# Editing a minibinder against a Bradymonadales CdiI immunity domain protein

Target sequence: MNSNTERPQSLLDRWADFIRDVARGYTFTIYDYENDLSIRDHLERMFVELNSDSVSALIQQRVEVLDDVYRRVTTFVESPPWKHSRDKSDLSWWWHRVPNKLVGDLAEDLKDL

Starting binder: RRRRRRDRIALLEALLRIAEAGADEDERDEIIDYIIEILEDAGFDDFTPEELALMRRIVRAMR

This is the structural model for those sequences.
Amino acid sequence: MNSNTERPQSLLDRWADFIRDVARGYTFTIYDYENDLSIRDHLERMFVELNSDSVSALIQQRVEVLDDVYRRVTTFVESPPWKHSRDKSDLSWWWHRVPNKLVGDLAEDLKDL
Amino acid sequence: RRRRRRDRIALLEALLRIAEAGADEDERDEIIDYIIEILEDAGFDDFTPEELALMRRIVRAMR
């Protein structure tokens, strides 16, 4: 029963790891990208569940730094290419961004096809 | 821990000066890697709002 600190820290670590991959050049597939990007959906849901206690606020402030990094290493797109965006009203802001560095399988997948 | 905090603020302020002076692509990548690494290795209460605000300023100063 030692999962309380692991769950928020684990999601934060996964968001950070994903952003590091995007900053360096994300090489995996578009499906892998969508799965990794959904980590931020999970973080948002977690913030709703944790209320506004001091631990939640500290975690949110750290996520805000990471979000700024994600914005820095990606570019806004009006019509994102993701499968999850096909039902497209009210997408969270992170679903509207694509990496600046396009390499590997993701680059091939985004060439459409 | 308080000494480590002063040293960290001084380092973050130095990184901010580099970012504001116009960090090149390699410097930007190194600064981004550093910010991500310290956020991963830290516990939930290891950073003050001041430190987090400095990190955000650094990121925003890099084009």
């Amino acid at each position: 029963m030692n999962s309380n600190t692991e769950r928020p820290q684990s999601l934060l670590d996964r968001w950070a790891d994903f952003i590091r991959d995007v900053a360096r050049g994300y090489t995996f597939t578009i499906y892998d990208y969508e799965n990794d990007l959904s980590i931020r959906d999970h973080l948002e849901r977690m913030f709703v569940e944790l209320n506004s206690d001091s631990v939640s606020a500290l975690i949110q402030q750290r996520v805000e730094v990471l979000d700024d990094v994600y914005r820095r290493v990606t570019t806004f797109v009006e019509s994102p290419p993701w499968k999850h965006s096909r039902d497209k009203s009210d997408l969270s802001w992170w679903w509207h961004r694509v990496p600046n560095k396009l390499v590997g399988d993701l680059a091939e997948d985004l060439k459409d096809l | 821990r308080r000494r480590r905090r002063r040293d960290r603020i001084a380092l973050l302020e130095a990184l901010l000066r580099i970012a504001e002076a116009g960090a090149d692509e390699d410097e930007r990548d190194e600064i981004i890697d550093y910010i991500i690494e310290i956020l991963e290795d830290a516990g939930f209460d290891d950073f003050t709002p001041e430190e987090l605000a400095l990190m955000r300023r650094i990121v925003r100063a890099m084009r």

The target was a CdiI immunity protein domain-containing protein from Bradymonadales. Its site was mostly helical, with nonpolar A16, I59, V65, L66 and V69 among charged D17, R20, R24, R62, E64, D68 and R72. The 63-residue binder met it with helices 2 and 3 and the loop between them.

Nothing was measured in a lab: structures and outcomes alike were computed. Each design was made from, and compared with, the incumbent, the best so far. Edited residues are always the binder's, and their contact partners the target's.

## Design 1: I32->S, D33->N, E40->P

In helix 2, I32 grazed the target's A23, V69 and V73, D33 formed a salt bridge with R24, and E40 lay on A16, pairing with R20 near like-charged D17. The edits were predicted to be strongly deleterious. S32 made no lasting contact, N33 only brushed R20, and P40 settled against Q9, L12, D13 and A16. Lost salt bridges and a helix-straining proline were both plausible causes.

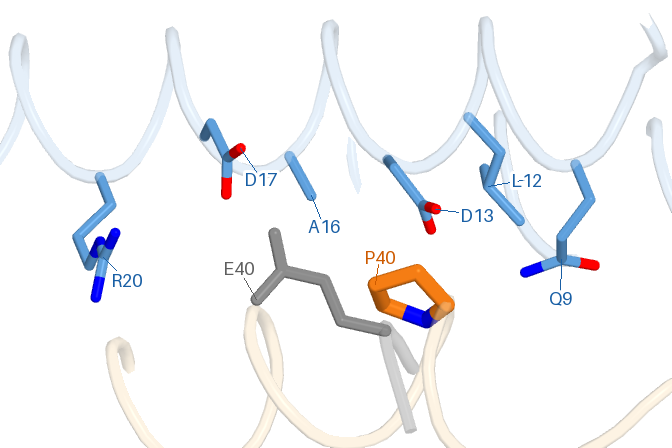
E40->P beside target D13, A16, D17 and R20, with the old side chain gray, the new one orange and target residues blue. Dashes in these pictures mark polar contacts in a single prediction; the discussion ignores those that don't recur across predictions.

## Design 2: I32->M, L39->E, L52->Y

Besides the lightly engaged I32, this changed L39, which rested on the target's V65 and L66 and hydrogen-bonded to R62 through its backbone, and helix 3's L52, which lay against Q61, R62 and V65. The design came out far behind in the prediction. It could not be placed reliably, but burying glutamate against nonpolar residues was a likely cost.

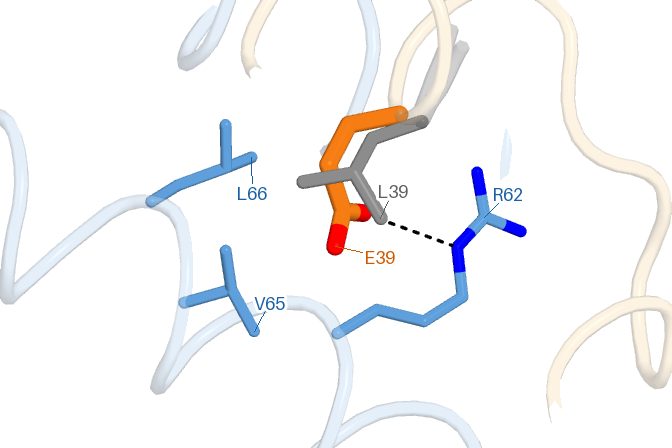
L39->E with target R62, V65 and L66.

## Design 3: D33->R, F47->W

D33 paired with the target's R24, and loop residue F47 skimmed L58. The pair was predicted to be neutral. Neither new side chain held a contact, suggesting that the R24 salt bridge was dispensable.

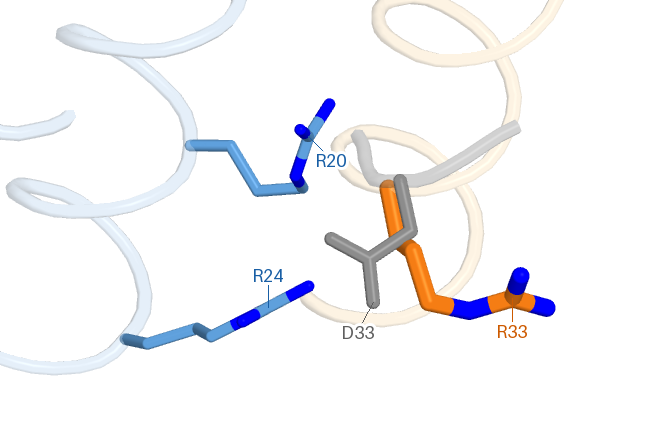
D33->R with target R20 and R24.

## Design 4: E40->L, F44->Y, L52->V

E40 sat between the target's D17 and R20, loop residue F44 touched T5, V55 and I59, and L52 covered Q61, R62 and V65. These edits were predicted to be harmless. L40 kept A16, Y44 moved to Q9, and V52 kept only Q61. At position 40, losing a repulsion may have offset losing a salt bridge.

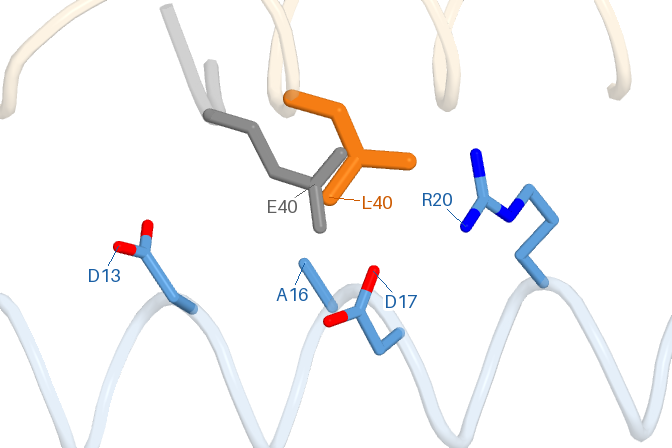
E40->L with target D13, A16, D17 and R20.

## Design 5: D33->E, E40->Q

D33 reached only the target's R24, while E40 was drawn to R20 but faced acidic D17. The pair was predicted to improve binding and became the incumbent. The longer E33 bridged both R20 and R24. Q40 stayed on A16 and hydrogen-bonded to D17, R20 and the D13 backbone. An amide both donates and accepts hydrogen bonds, which probably suited these oppositely charged neighbours, though neither edit was tested alone.

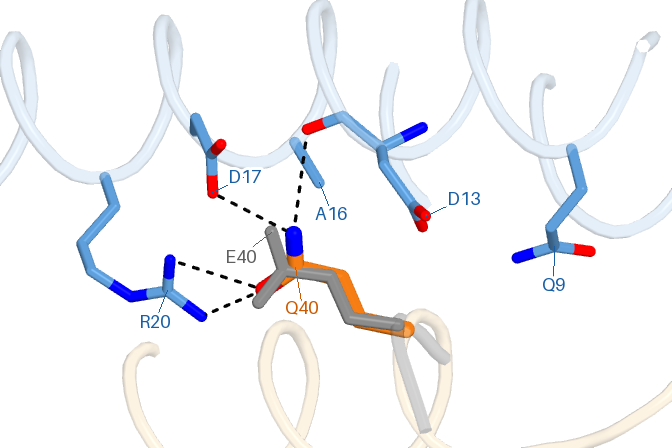
E40->Q with target Q9, D13, A16, D17 and R20.

## Design 6: D29->A, I36->R, R63->D

D29 paired with the target's K101, I36 nestled among A16, I19, R20 and V69, and the terminal R63 made a backbone hydrogen bond with R72. The set was predicted to impair binding severely. No dependable arrangement emerged. Arginine in a largely nonpolar spot beside the target's R20 was the likeliest cause, although the K101 partner was also removed.

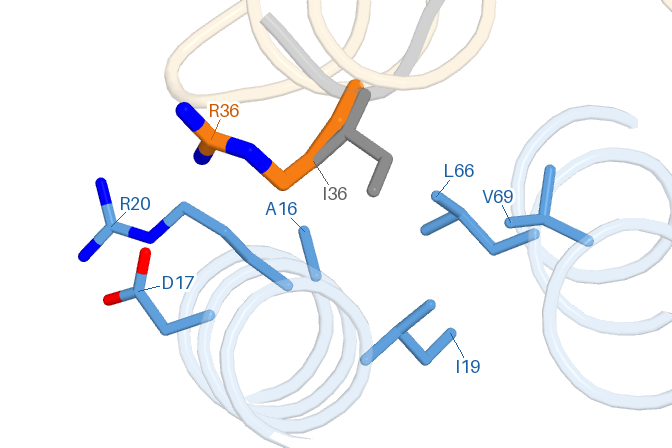
I36->R with target A16, D17, I19, R20, L66 and V69.

## Design 7: I35->L, I36->F, R63->Q

I35 lightly touched the target's V65 and V69, I36 occupied the patch around A16, and R63 bonded to R72. This design came out behind in the prediction. L35 lost contact, Q63 leaned on R72, and F36 added L66. However, the binder's L39 and L52 stopped packing against R62, and Q40 lost its D13 bond, so the larger ring may have displaced its neighbours.

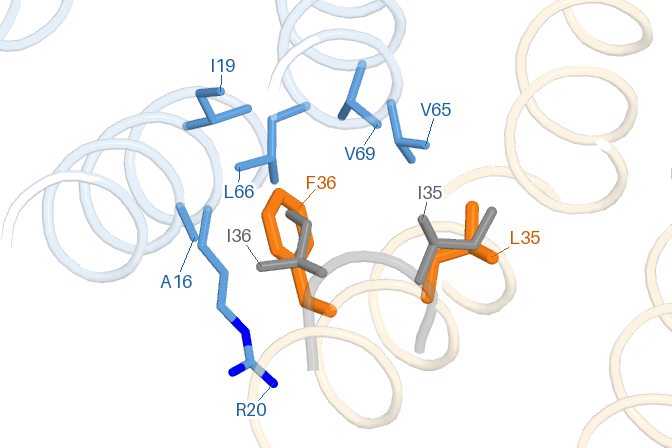
I36->F and I35->L with target A16, I19, R20, V65, L66 and V69.

## Design 8: A42->Y, F47->S

In the loop, A42 had no persistent partner, and F47 now rested on the target's R62. The prediction called the edits neutral. Y42 brushed Q9 and R62, and S47 scarcely reached R62, suggesting that a ring at 47 was not essential.

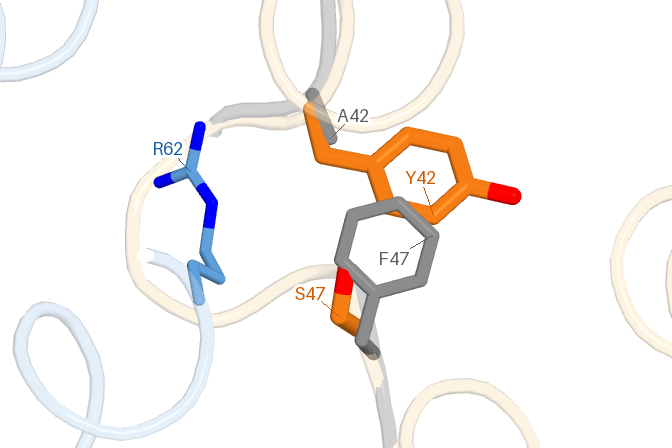
A42->Y and F47->S with target R62.

## Design 9: F44->L, R63->D

F44 lay on the target's V55 and I59, and R63 bonded to R72. The changes were predicted to be harmless. L44 touched T5, Q9 and I59, apparently an adequate nonpolar substitute. D63 formed a salt bridge with R72, without evident benefit.

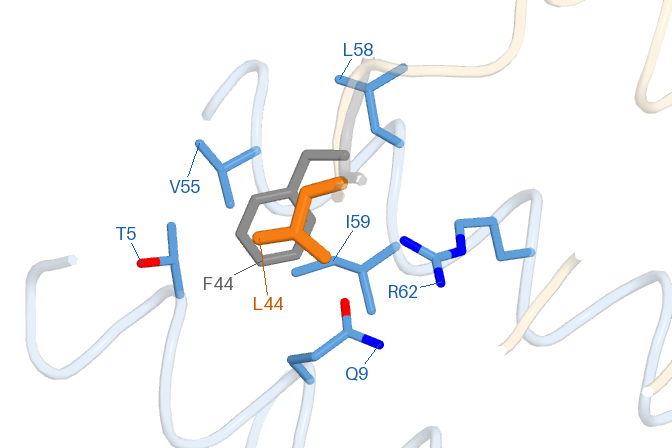
F44->L with target T5, Q9, V55, L58, I59 and R62.

## Design 10: E25->S, R63->H

E25, in helix 2, had no regular target contact, while R63 had its bond to the target's R72. The design came out level in the prediction. S25 stayed unengaged and H63 only grazed R72, so that terminal bond probably mattered little.

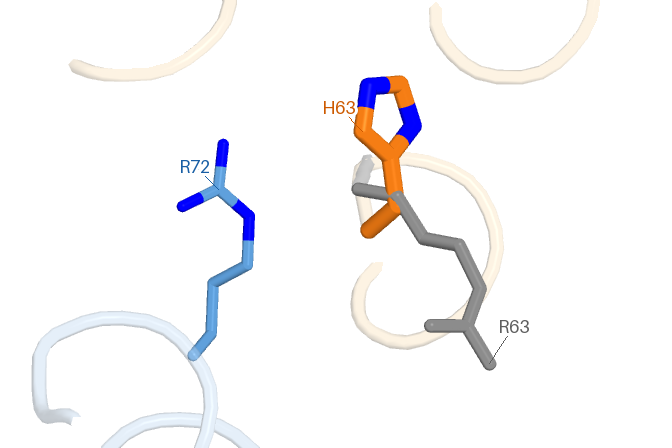
R63->H with target R72.

## Design 11: A42->R, L52->M, R56->F

A42 was unengaged, L52 lay on the target's Q61 and R62, and helix 3's R56 paired with E64 and D68 while touching V65 near like-charged R71. The combination was predicted to be neutral. R42 skimmed Q9 and D13, M52 covered Q61 and V65, and F56 lay across E64, V65 and D68. Packing may have compensated for the lost salt bridges.

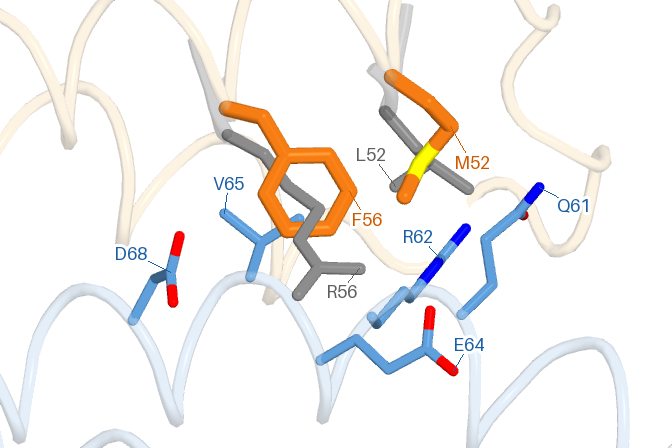
R56->F and L52->M with target Q61, R62, E64, V65 and D68.

## Design 12: V59->I, R63->E

V59, in helix 3, sat against the target's D68 and V69, and R63 bonded to R72. No appreciable change in binding was predicted. The binder's I59 also reached R72, E63 hardly touched it, and the binder's R60 lost its D68 salt bridge. Position 59 seemed to have room for a slightly larger aliphatic residue.

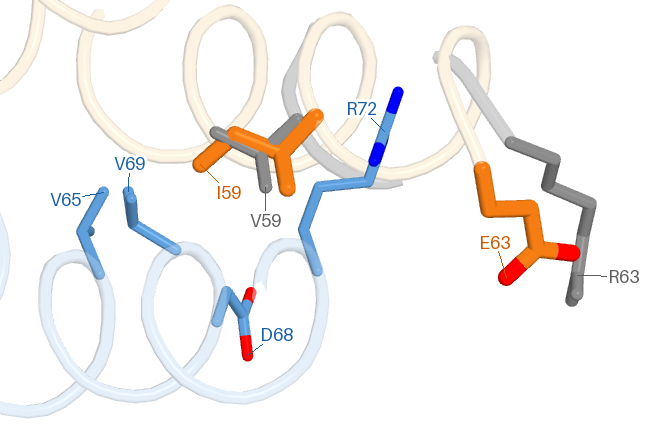
V59->I and R63->E with target V65, D68, V69 and R72.

## Design 13: E33->D, R60->K

E33 bridged the target's R20 and R24, and R60 paired with D68. Shortening both was predicted to be harmless. D33 kept only R24, and K60 made little contact with D68. Since this reversed one edit of design 5, it hinted that Q40 had supplied more of that gain.

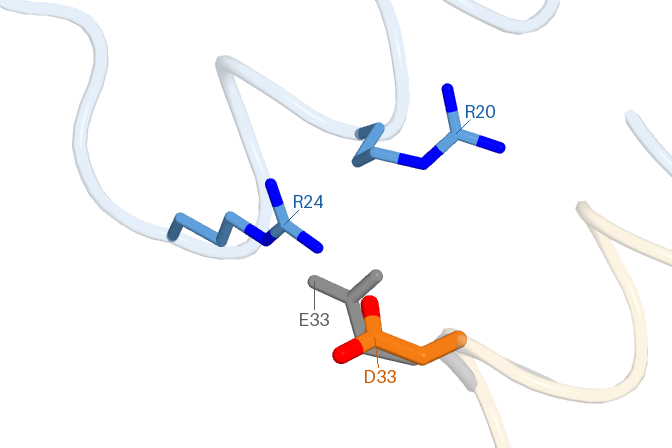
E33->D with target R20 and R24.

## Design 14: Q40->L, A42->V

Q40 hydrogen-bonded to the target's D13, D17 and R20, while A42 lacked a stable partner. The pair was predicted to be harmful. V42 made a backbone bond with R62, but L40 merely rested on D13 and A16, and the binder's E33 lost its R20 bridge. Leucine had passed in place of glutamate in design 4, but probably could not replace glutamine's hydrogen bonds.

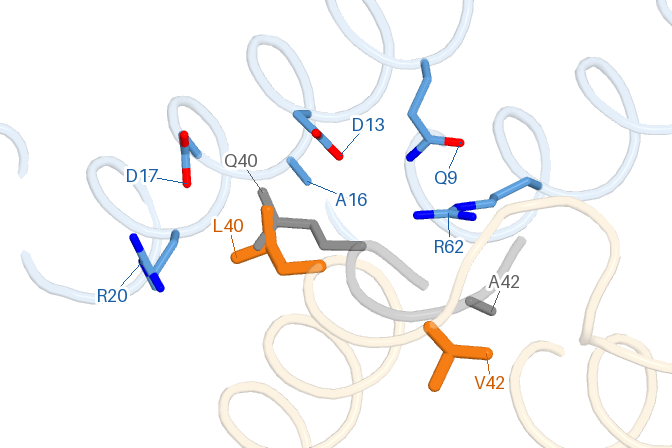
Q40->L and A42->V with target D13, A16, D17, R20 and R62.

## Design 15: I35->V, F44->L, V59->R

I35 grazed the target's V65 and V69, F44 touched V55 and I59, and the binder's V59 lay on D68 and V69. The prediction put this design far behind. Its placement was too uncertain to assign contacts. With L44 tolerated in design 9, suspicion fell mainly on a long, charged arginine forced against V69, though V35 may have contributed.

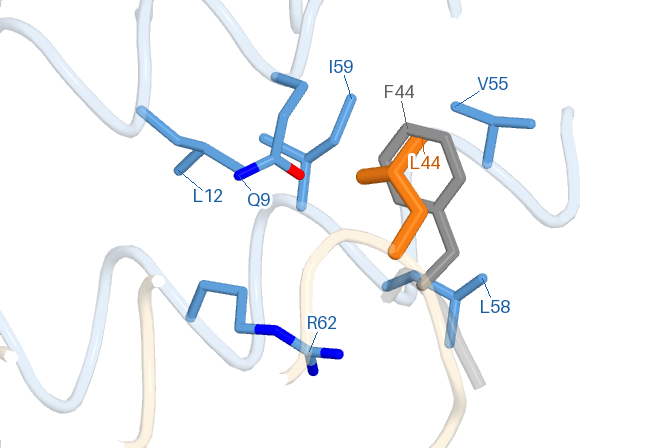
F44->L with target Q9, L12, V55, L58, I59 and R62.

## Design 16: E37->D, F44->L, F47->I

E37, in helix 2, hardly reached the target's R20, F44 lay on V55 and I59, and F47 on R62. These edits were predicted to be beneficial, and the design became the incumbent. D37 formed a salt bridge with R20, L44 kept I59 and gained a backbone bond to R62, and I47 stayed on R62. The binder's I36 slipped off A16 and V69. The new bridge and a better-seated loop plausibly outweighed that loss, but no edit was isolated.

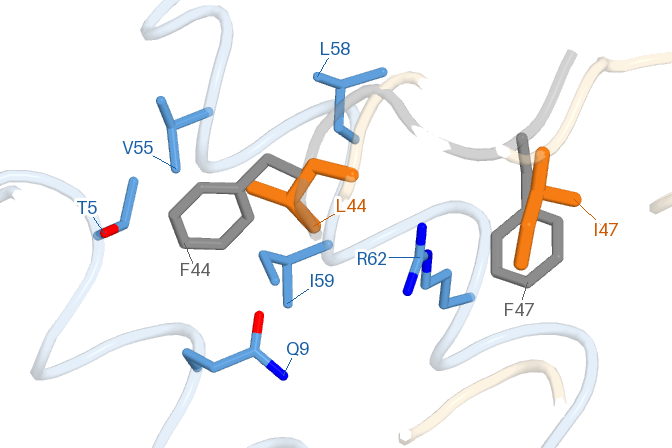
F44->L and F47->I with target V55, L58, I59 and R62.

## Design 17: R28->Q, P49->D, R60->H

Helix 2's R28 sat near the target's like-charged R72, helix 3's P49 was unengaged, and R60 paired with D68. The set was predicted to be neutral. Q28 hydrogen-bonded to R72, D49 to Q61 and H60 to D68. These bonds may have gained little over bonds to water.

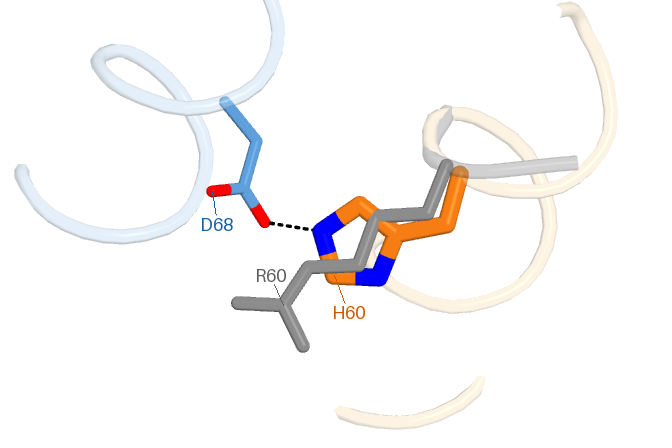
R60->H with target D68.

## Design 18: R28->Q, R63->N

R28 faced the target's R72, and R63 now only brushed R71 and R72. The design came out even with the incumbent in the prediction. Q28 again bonded to R72, which N63 grazed, suggesting that the repulsion had cost little.

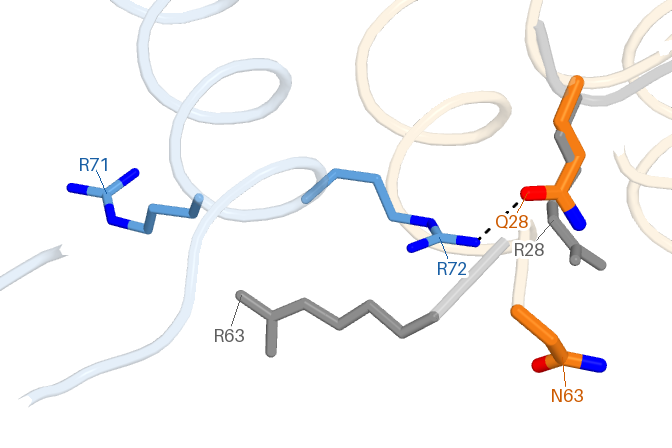
R28->Q and R63->N with target R71 and R72.

## Design 19: D26->E, R60->H

D26, in helix 2, had no lasting partner, and R60 paired with the target's D68. Both edits together were predicted to be harmless. E26 remained unengaged, while H60 packed against D68 and hydrogen-bonded to it, apparently standing in for the salt bridge.

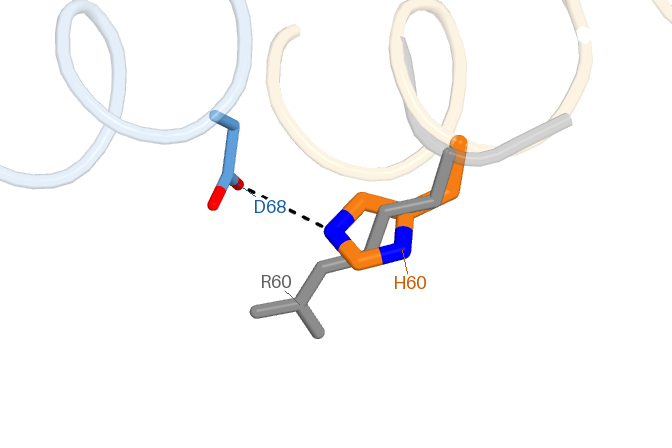
R60->H with target D68.

## The final binder and what the target wants

Design 16 was the best overall, carrying D33->E, E37->D, E40->Q, F44->L and F47->I. It came out far ahead of the start in the prediction, with a confidently modelled interface.

Final binder: RRRRRRDRIALLEALLRIAEAGADEDERDEIIEYIIDILQDAGLDDITPEELALMRRIVRAMR

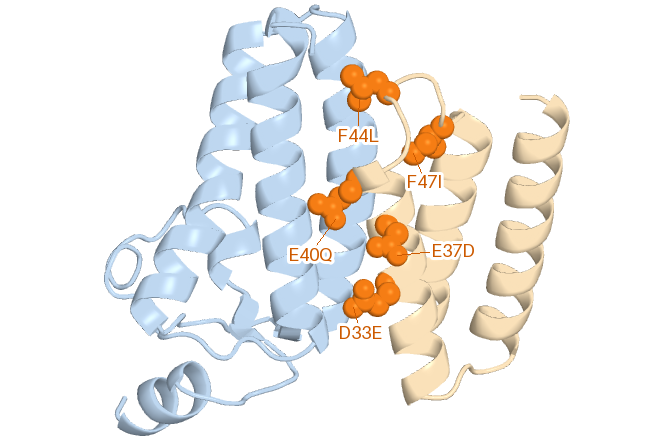
The whole final complex, with the target pale blue, the binder pale orange and side chains that differ from the start as orange spheres.

The predictions favored an aliphatic centre: binder I36 beside the target's R20, L39 on V65 and L66, and valine or isoleucine at 59 against V69. The binder's L52 and M55 also covered V65. Every design placing a charge at 36, 39 or 59 fell far behind, and those with phenylalanine at 36 or proline at 40 also lost ground. All carried other edits, so these remain inferred things to avoid.

Along helix 2, the predictions favored glutamine at 40, between the target's D17 and R20, with acidic residues at 33 and 37 facing R20 and R24. The preferred loop had L44 on the target's I59, I47 on R62, and backbone hydrogen bonds to R62. Binder positions 28, 56, 60 and 63 accepted varied side chains, and new polar contacts there brought no predicted gain.